Designing a minibinder against a bacterial ribonuclease P protein

The target is the protein component of bacterial ribonuclease P.

Target sequence: MLKGVDAGTELPARDRSGLAAASARSVMPSQHPERLGREHRLRSGRDFVLVKQDGRPLRGRHCLMLVAARPGEPTRVGFIASKKGVGGAVERNRRRLREIVRRRWPRVARQGYWFVIVAFRSAIGAPHQELADDIERLLAEAGALAPIGSLGHP

Starting binder sequence: MSKLEKLVKEYKEKHKVDEVESIDLDFSEEEKEMVNFQISAYMNGLDKKSPDFKKLTKLLLEIHDAKDDEKKREKLFKKYEKLLEKIMKKQ

Predicted starting complex, target first:
Amino acid sequence: MLKGVDAGTELPARDRSGLAAASARSVMPSQHPERLGREHRLRSGRDFVLVKQDGRPLRGRHCLMLVAARPGEPTRVGFIASKKGVGGAVERNRRRLREIVRRRWPRVARQGYWFVIVAFRSAIGAPHQELADDIERLLAEAGALAPIGSLGHP
Amino acid sequence: MSKLEKLVKEYKEKHKVDEVESIDLDFSEEEKEMVNFQISAYMNGLDKKSPDFKKLTKLLLEIHDAKDDEKKREKLFKKYEKLLEKIMKKQ
Repeated sequence: MLKGVDAGTELPARDRSGLAAASARSVMPSQHPERLGREHRLRSGRDFVLVKQDGRPLRGRHCLMLVAARPGEPTRVGFIASKKGVGGAVERNRRRLREIVRRRWPRVARQGYWFVIVAFRSAIGAPHQELADDIERLLAEAGALAPIGSLGHP
Repeated sequence: MSKLEKLVKEYKEKHKVDEVESIDLDFSEEEKEMVNFQISAYMNGLDKKSPDFKKLTKLLLEIHDAKDDEKKREKLFKKYEKLLEKIMKKQ
């Protein structure tokens, strides 16, 4: 059972030093860019299973992407790493996936998809560019990635 | 030693399944085993649009949604195990 920490329901001593209450609730880091916030993550095991049930798999060289269309909903993403390799490598692999998607989030957020990215063991040793290209190709195949020209340059 | 654990182990050995990390989402320990199995099957291309695998997924959701109803959970869990046995006999 995960410890559920929901920013909307977690109301410890909020910082109320002259700020509007609703605004103060949502941000603790000073100038952190908002890229993959809570509303952009798959939040429950039920959501994950629904993506598997309703969606389809897209298989890349280094990862599997499960994709379900959710029109009218914000795009959400979950990350799972292969268990091969010990704890540090598994977490690093998951962080690499998250960072690759985070940097492309402006191109992804408009499409209304829920997806789960599962990294294979081969992703652990893959050069960053290979993993990023693989994920980018799968996002495009899913129809979830806006063309580069539409958003300017990364 | 549970029957579910034995079935999953047997399946993984037969198909040389790549393991995934435990999915530590708001599932019970039994549900985690079911989720990990179904992800492993996806990774190995073993559950492609199978009606039986769709039923496994639906049962997992029903078990998860029935959280406080022990009699209902037990009945659904037995259905899950029987369906998994059926799938293993086909493969």

Every structure and binding change here is a computational prediction, not a measurement.

1. We begin with I39F, in the binder's second helix, where isoleucine rests against target F48. The substitution is predicted to be very helpful, and this candidate becomes the running best. The phenylalanine reaches target F48, K52, L66, I80, V116 and V118, while binder I23 gains a backbone hydrogen bond to target F79. The larger ring probably fills a mostly hydrophobic patch that isoleucine cannot span.

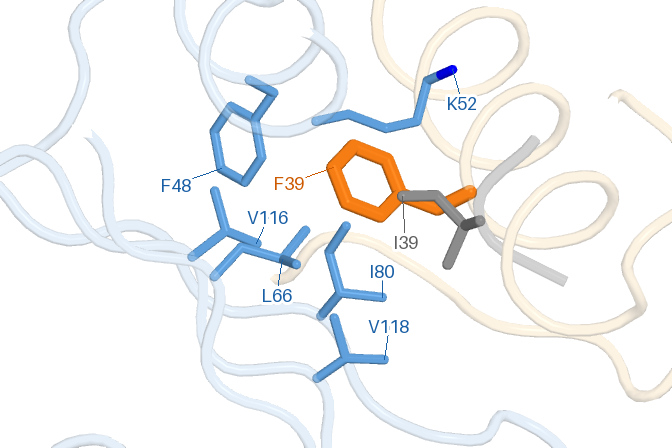
I39F with target F48, K52, L66, I80, V116 and V118, showing the old side chain in gray, the new in orange and target residues in blue. The close-ups each come from a single predicted structure, whose polar contacts are dashed; only those that persist from model to model count as bonds in the text.

2. Next come two binder loop substitutions, I23L and D26E. I23 touches target F79 and R94, whereas D26 has no lasting partner. The pair is predicted to be harmless but no improvement, so the running best stands. L23 keeps the backbone bond and adds target I80 and A81, and E26 forms salt bridges with target R38 and R41. Why these additions bring no benefit is unclear.

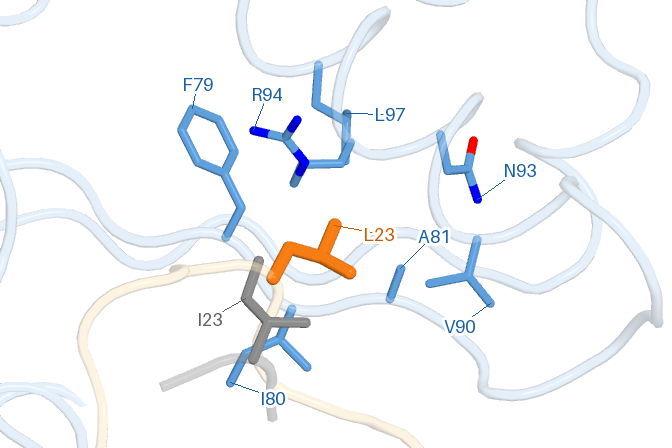
I23L beside target F79, I80, A81 and R94.

3. I23L returns with L25A, replacing the isoleucine on target F79 and R94 and a loop leucine with no persistent contact. This combination is predicted to be helpful, and both substitutions carry forward. L23 adds target A81, A25 stays unengaged, and binder D26 pairs with target R43, although binder F39 loses target L66. The loop may settle more comfortably, but we have seen neither substitution alone.

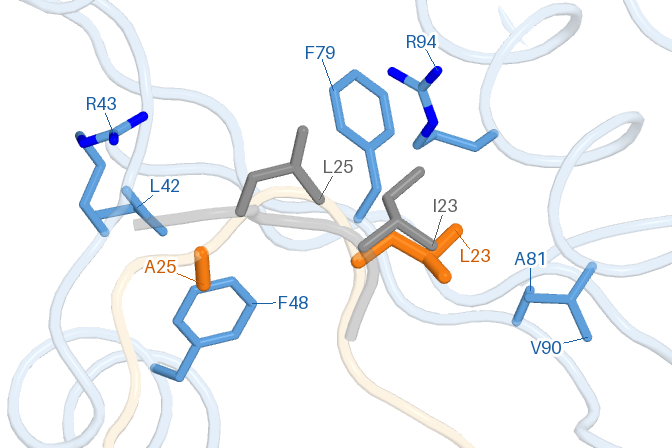
I23L and L25A near target R43, F48, F79, A81 and R94.

4. Now consider E21W with D65Q. On the binder's strand, E21 bonds backbone to backbone with target A81 and touches K83; in its third helix, D65 forms a salt bridge with target R46. The candidate is predicted to be harmful and is dropped. W21 lies against target I80, A81, S82 and V118 without the backbone bond, and Q65 lets go of R46. The new packing apparently cannot repay the lost polar interactions.

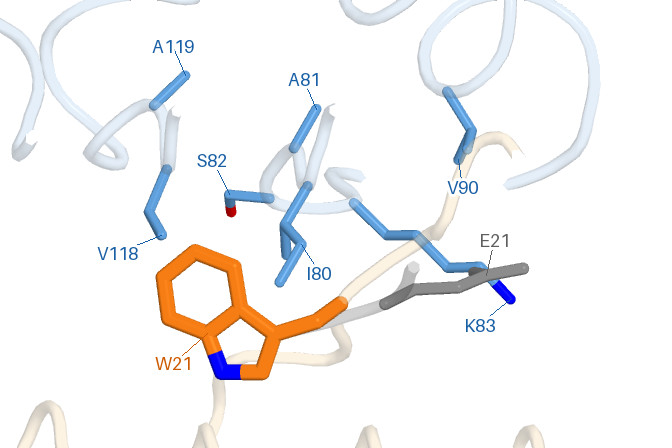
E21W among target I80, A81, S82, K83 and V118.

5. This candidate combines S22V and D26E. The strand serine only grazes target F79 and I80, while the loop aspartate pairs with target R38 and R43. Together the substitutions are predicted to be helpful, and they join the running best. V22 nestles against target F48 and I80, E26 keeps only the R38 bridge, and binder F39 regains target L66. Valine suits strands and nonpolar surfaces, a plausible explanation, though its contribution is not isolated.

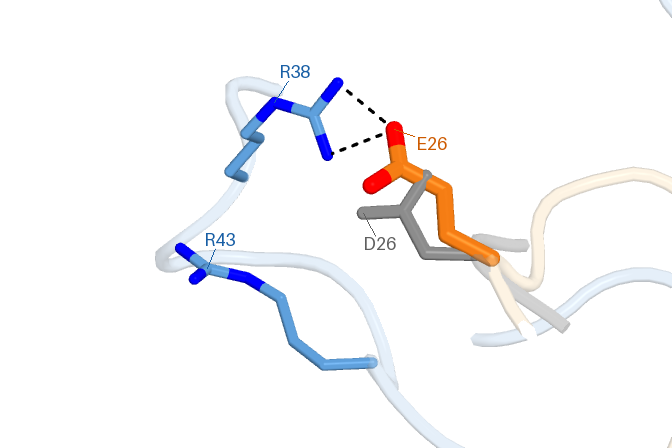
D26E with target R38 and R43.

6. Back in the second helix, we try F39I and Y42L. Binder F39 spans the hydrophobic patch, and Y42 leans on target K52 and L66. The result is predicted to be very harmful, so both aromatics stay. L42 retains those partners, but I39 reaches only target K52, I80 and V118, and binder M43 loses target L64. Poorer coverage of the patch is the likely cause, consistent with the first candidate.

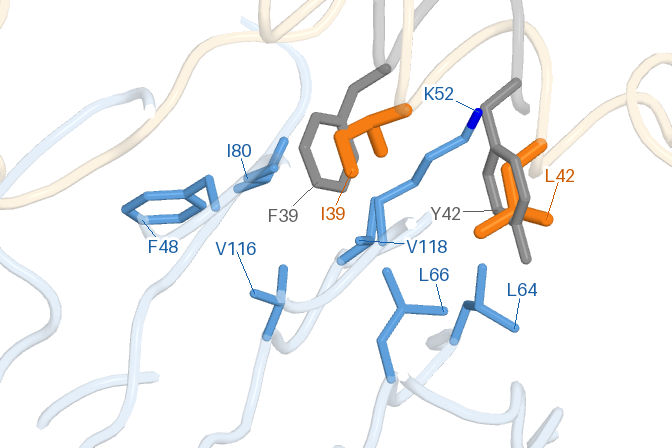
F39I and Y42L facing target F48, K52, L64, L66, I80, V116 and V118.

7. L23I and D24P alter the loop just after the binder's strand. L23 bonds to the backbone of target F79 and also touches I80, A81 and R94; D24 merely brushes target R41, F79, R94 and R98. Predicted to be very harmful, the pair is discarded. I23 retains only R94, and P24 skims target R43. Proline may distort the loop, since isoleucine supports the F79 bond in the first candidate.

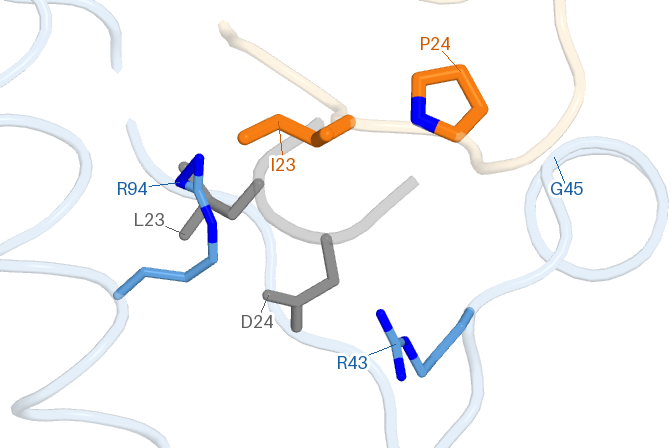
L23I and D24P near target R43, G45 and R94, with the old binder overlaid on the new pose.

8. Here D24G accompanies K79E. Binder D24 sits loosely by those same arginines, and binder K79, in the fourth helix, has no stable target contact. These substitutions are predicted to be harmful, and neither is kept. Neither new residue engages the target, and binder Q38 and T57 lose their hydrogen bonds to target K52. Removing a negative charge near arginines, or loosening the loop, could be responsible, though K79E may contribute.

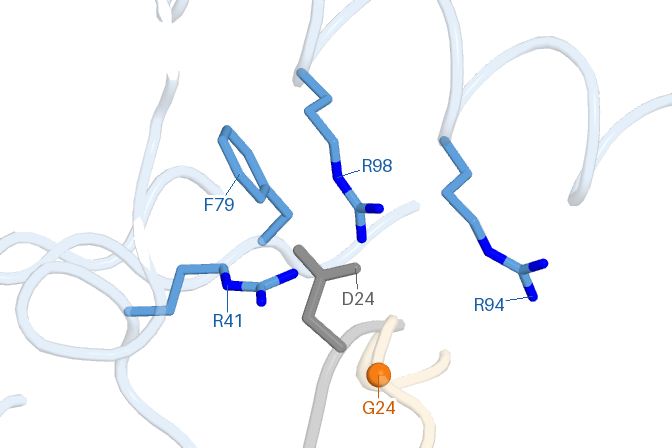
D24G beside target R41, F79, R94 and R98.

9. Y42D puts an acid in place of the second-helix tyrosine that lies on target K52 and L66. It is predicted to be harmful, leaving the running best unchanged. D42 makes a salt bridge with K52 but gives up L66, while binder Q38 loses its hydrogen bond to K52 and binder M43 leaves target L64. Bulky packing seems worth more here than a charge pair.

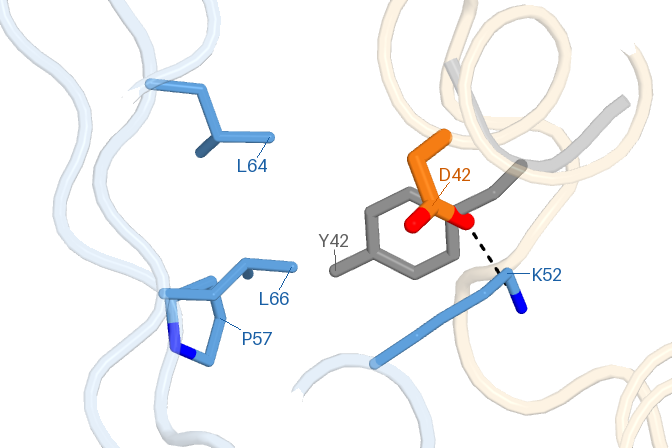
Y42D with target K52, P57, L64 and L66.

10. We turn to A25L and E33T. Binder A25 has no regular partner, and E33, in the second helix, scarcely reaches target K83. This candidate is predicted to be harmful and is set aside. L25 now meets target F48 and the third helix picks up contacts, but T33 is unengaged and binder Q38 and T57 lose their hydrogen bonds to target K52. Those losses may outweigh the gains; we cannot say which substitution causes them.

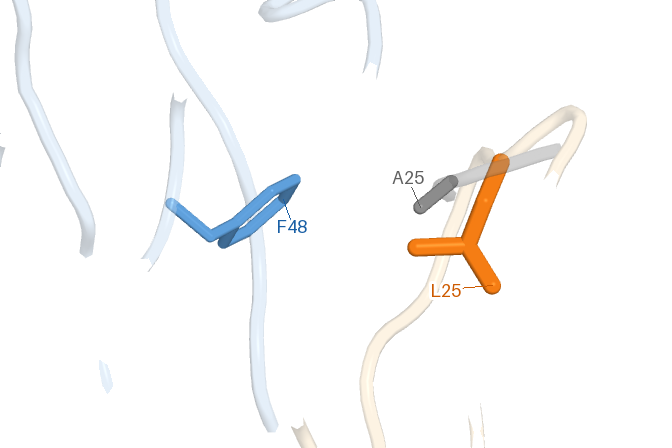
A25L next to target F48.

11. F39V changes only the binder ring that spans target F48, K52, L66, I80, V116 and V118. Valine is predicted to be very harmful, so phenylalanine remains. V39 touches just I80, and binder M43 loses target L64. Like isoleucine, valine is hydrophobic but appears too small for this patch.

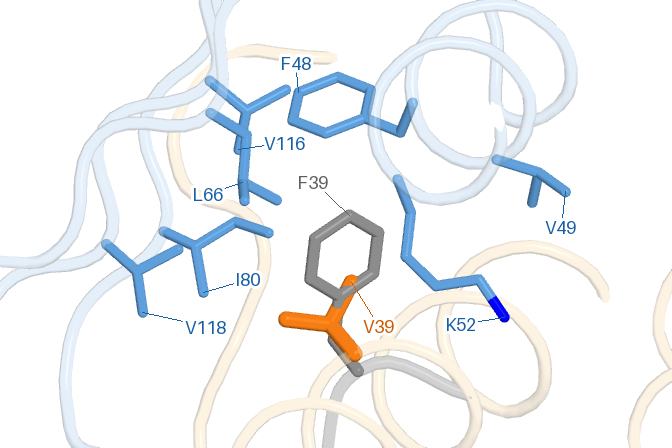
F39V facing target F48, K52, L66, I80, V116 and V118.

12. E21W now comes with E26Q. Binder E21 holds target A81 and K83, and E26 pairs with target R38. The combination is predicted to be harmful, and both glutamates stay. This time W21 preserves the backbone bond and the K83 contact, while Q26 only grazes target R38 and R43. The lost salt bridge, or less negative charge against a basic surface, is a likely reason.

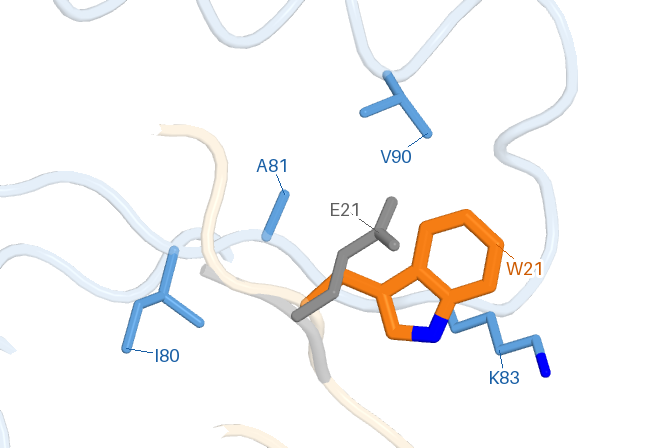
E21W near target I80, A81, K83 and V90.

13. V35T and A41T place threonines in the second helix. Binder V35 touches target G45 and F48, whereas A41 has no sustained contact. The pair is predicted to be helpful and enters the running best. T35 keeps only F48, and T41 finds no partner, so the contacts do not explain the gain.

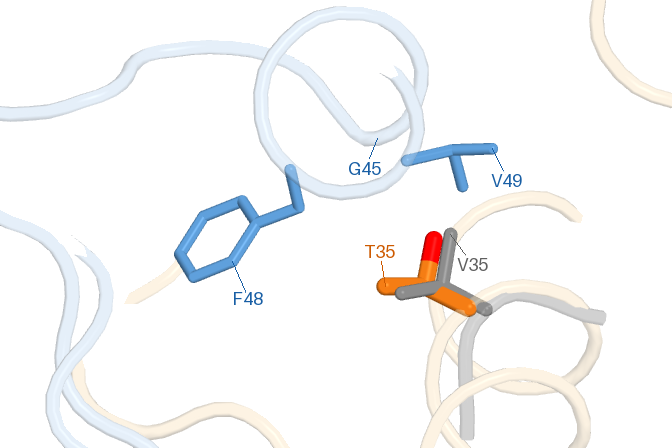
V35T beside target G45, F48 and V49.

14. E21Q removes the charge from the strand residue that bonds to target A81 and touches K83. The substitution is predicted to be harmless, with no real gain, and is not adopted. Q21 keeps both interactions, suggesting that this position depends more on its backbone than on its charge.

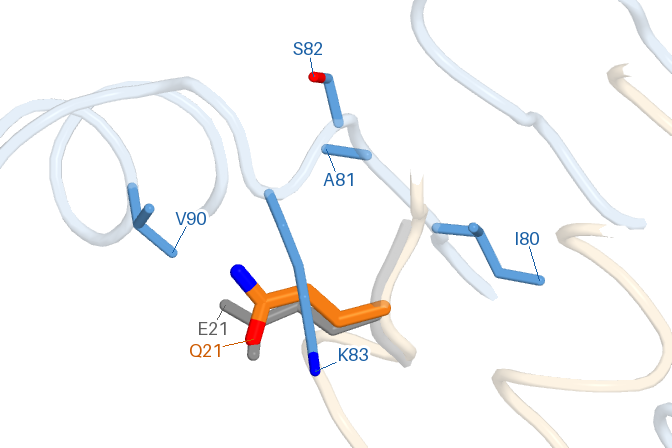
E21Q with target A81, S82 and K83.

15. D24T replaces the loop aspartate, which in the running best now forms salt bridges with target R41, R94 and R98. Threonine is predicted to be very harmful, and aspartate stays. The candidate cannot be placed reliably on the target, so its contacts are unknown. A neutral, branched side chain presumably cannot replace the acid among these arginines.

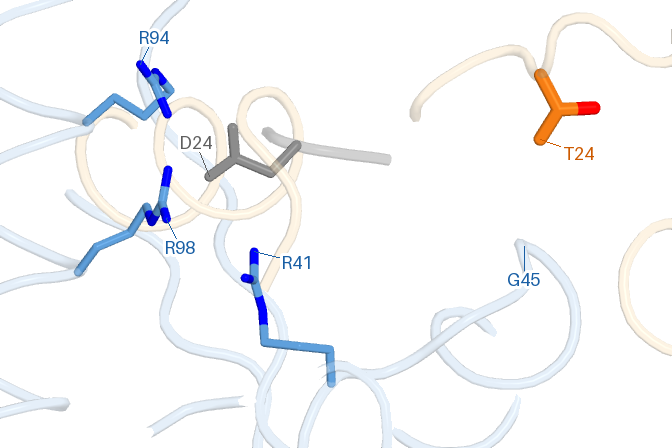
D24T near target R41, R94 and R98, with the variant overlaid on the earlier design's pose.

The overall best is candidate 13, which carries S22V, L25A, I23L, D26E, V35T, I39F and A41T. It is predicted to bind far better than the starting design, and its interface is modelled with confidence.

Final binder sequence: MSKLEKLVKEYKEKHKVDEVEVLDAEFSEEEKEMTNFQFSTYMNGLDKKSPDFKKLTKLLLEIHDAKDDEKKREKLFKKYEKLLEKIMKKQ

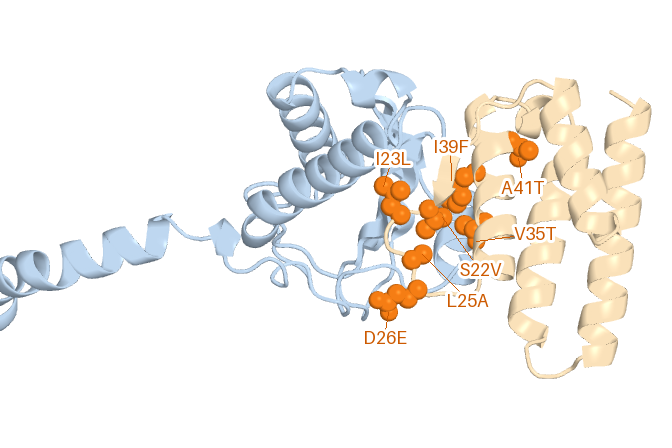
The final complex, with the target in pale blue, the binder in pale orange and side chains that differ from the start as orange spheres.

So what does this target want? The predictions favor a large aromatic at binder position 39, covering the hydrophobic patch around target F48, L66, I80 and V118, with binder Y42 and M43 packing alongside. They also favor a short strand and adjoining loops whose backbone pairs with target F79, A81 and K83, with nonpolar V22 and L23. Binder position 21 accepts glutamate or glutamine.

Around that core, the favored design offers acids to basic residues: binder D24 to target R41, R94 and R98, E26 to target R38, and D65 to target R46. Of these, only D24 is tested alone. Binder Q38 and T57 hydrogen-bond to target K52, while binder A25, T35 and T41 arrive in helpful pairs without clear individual roles.

The predictions argue against shrinking position 39, trading the ring at 42 for aspartate, or replacing the acid at 24. They also discourage adding bulk at 21 or 25, at least in the combinations tried, where extra packing does not ensure a better design.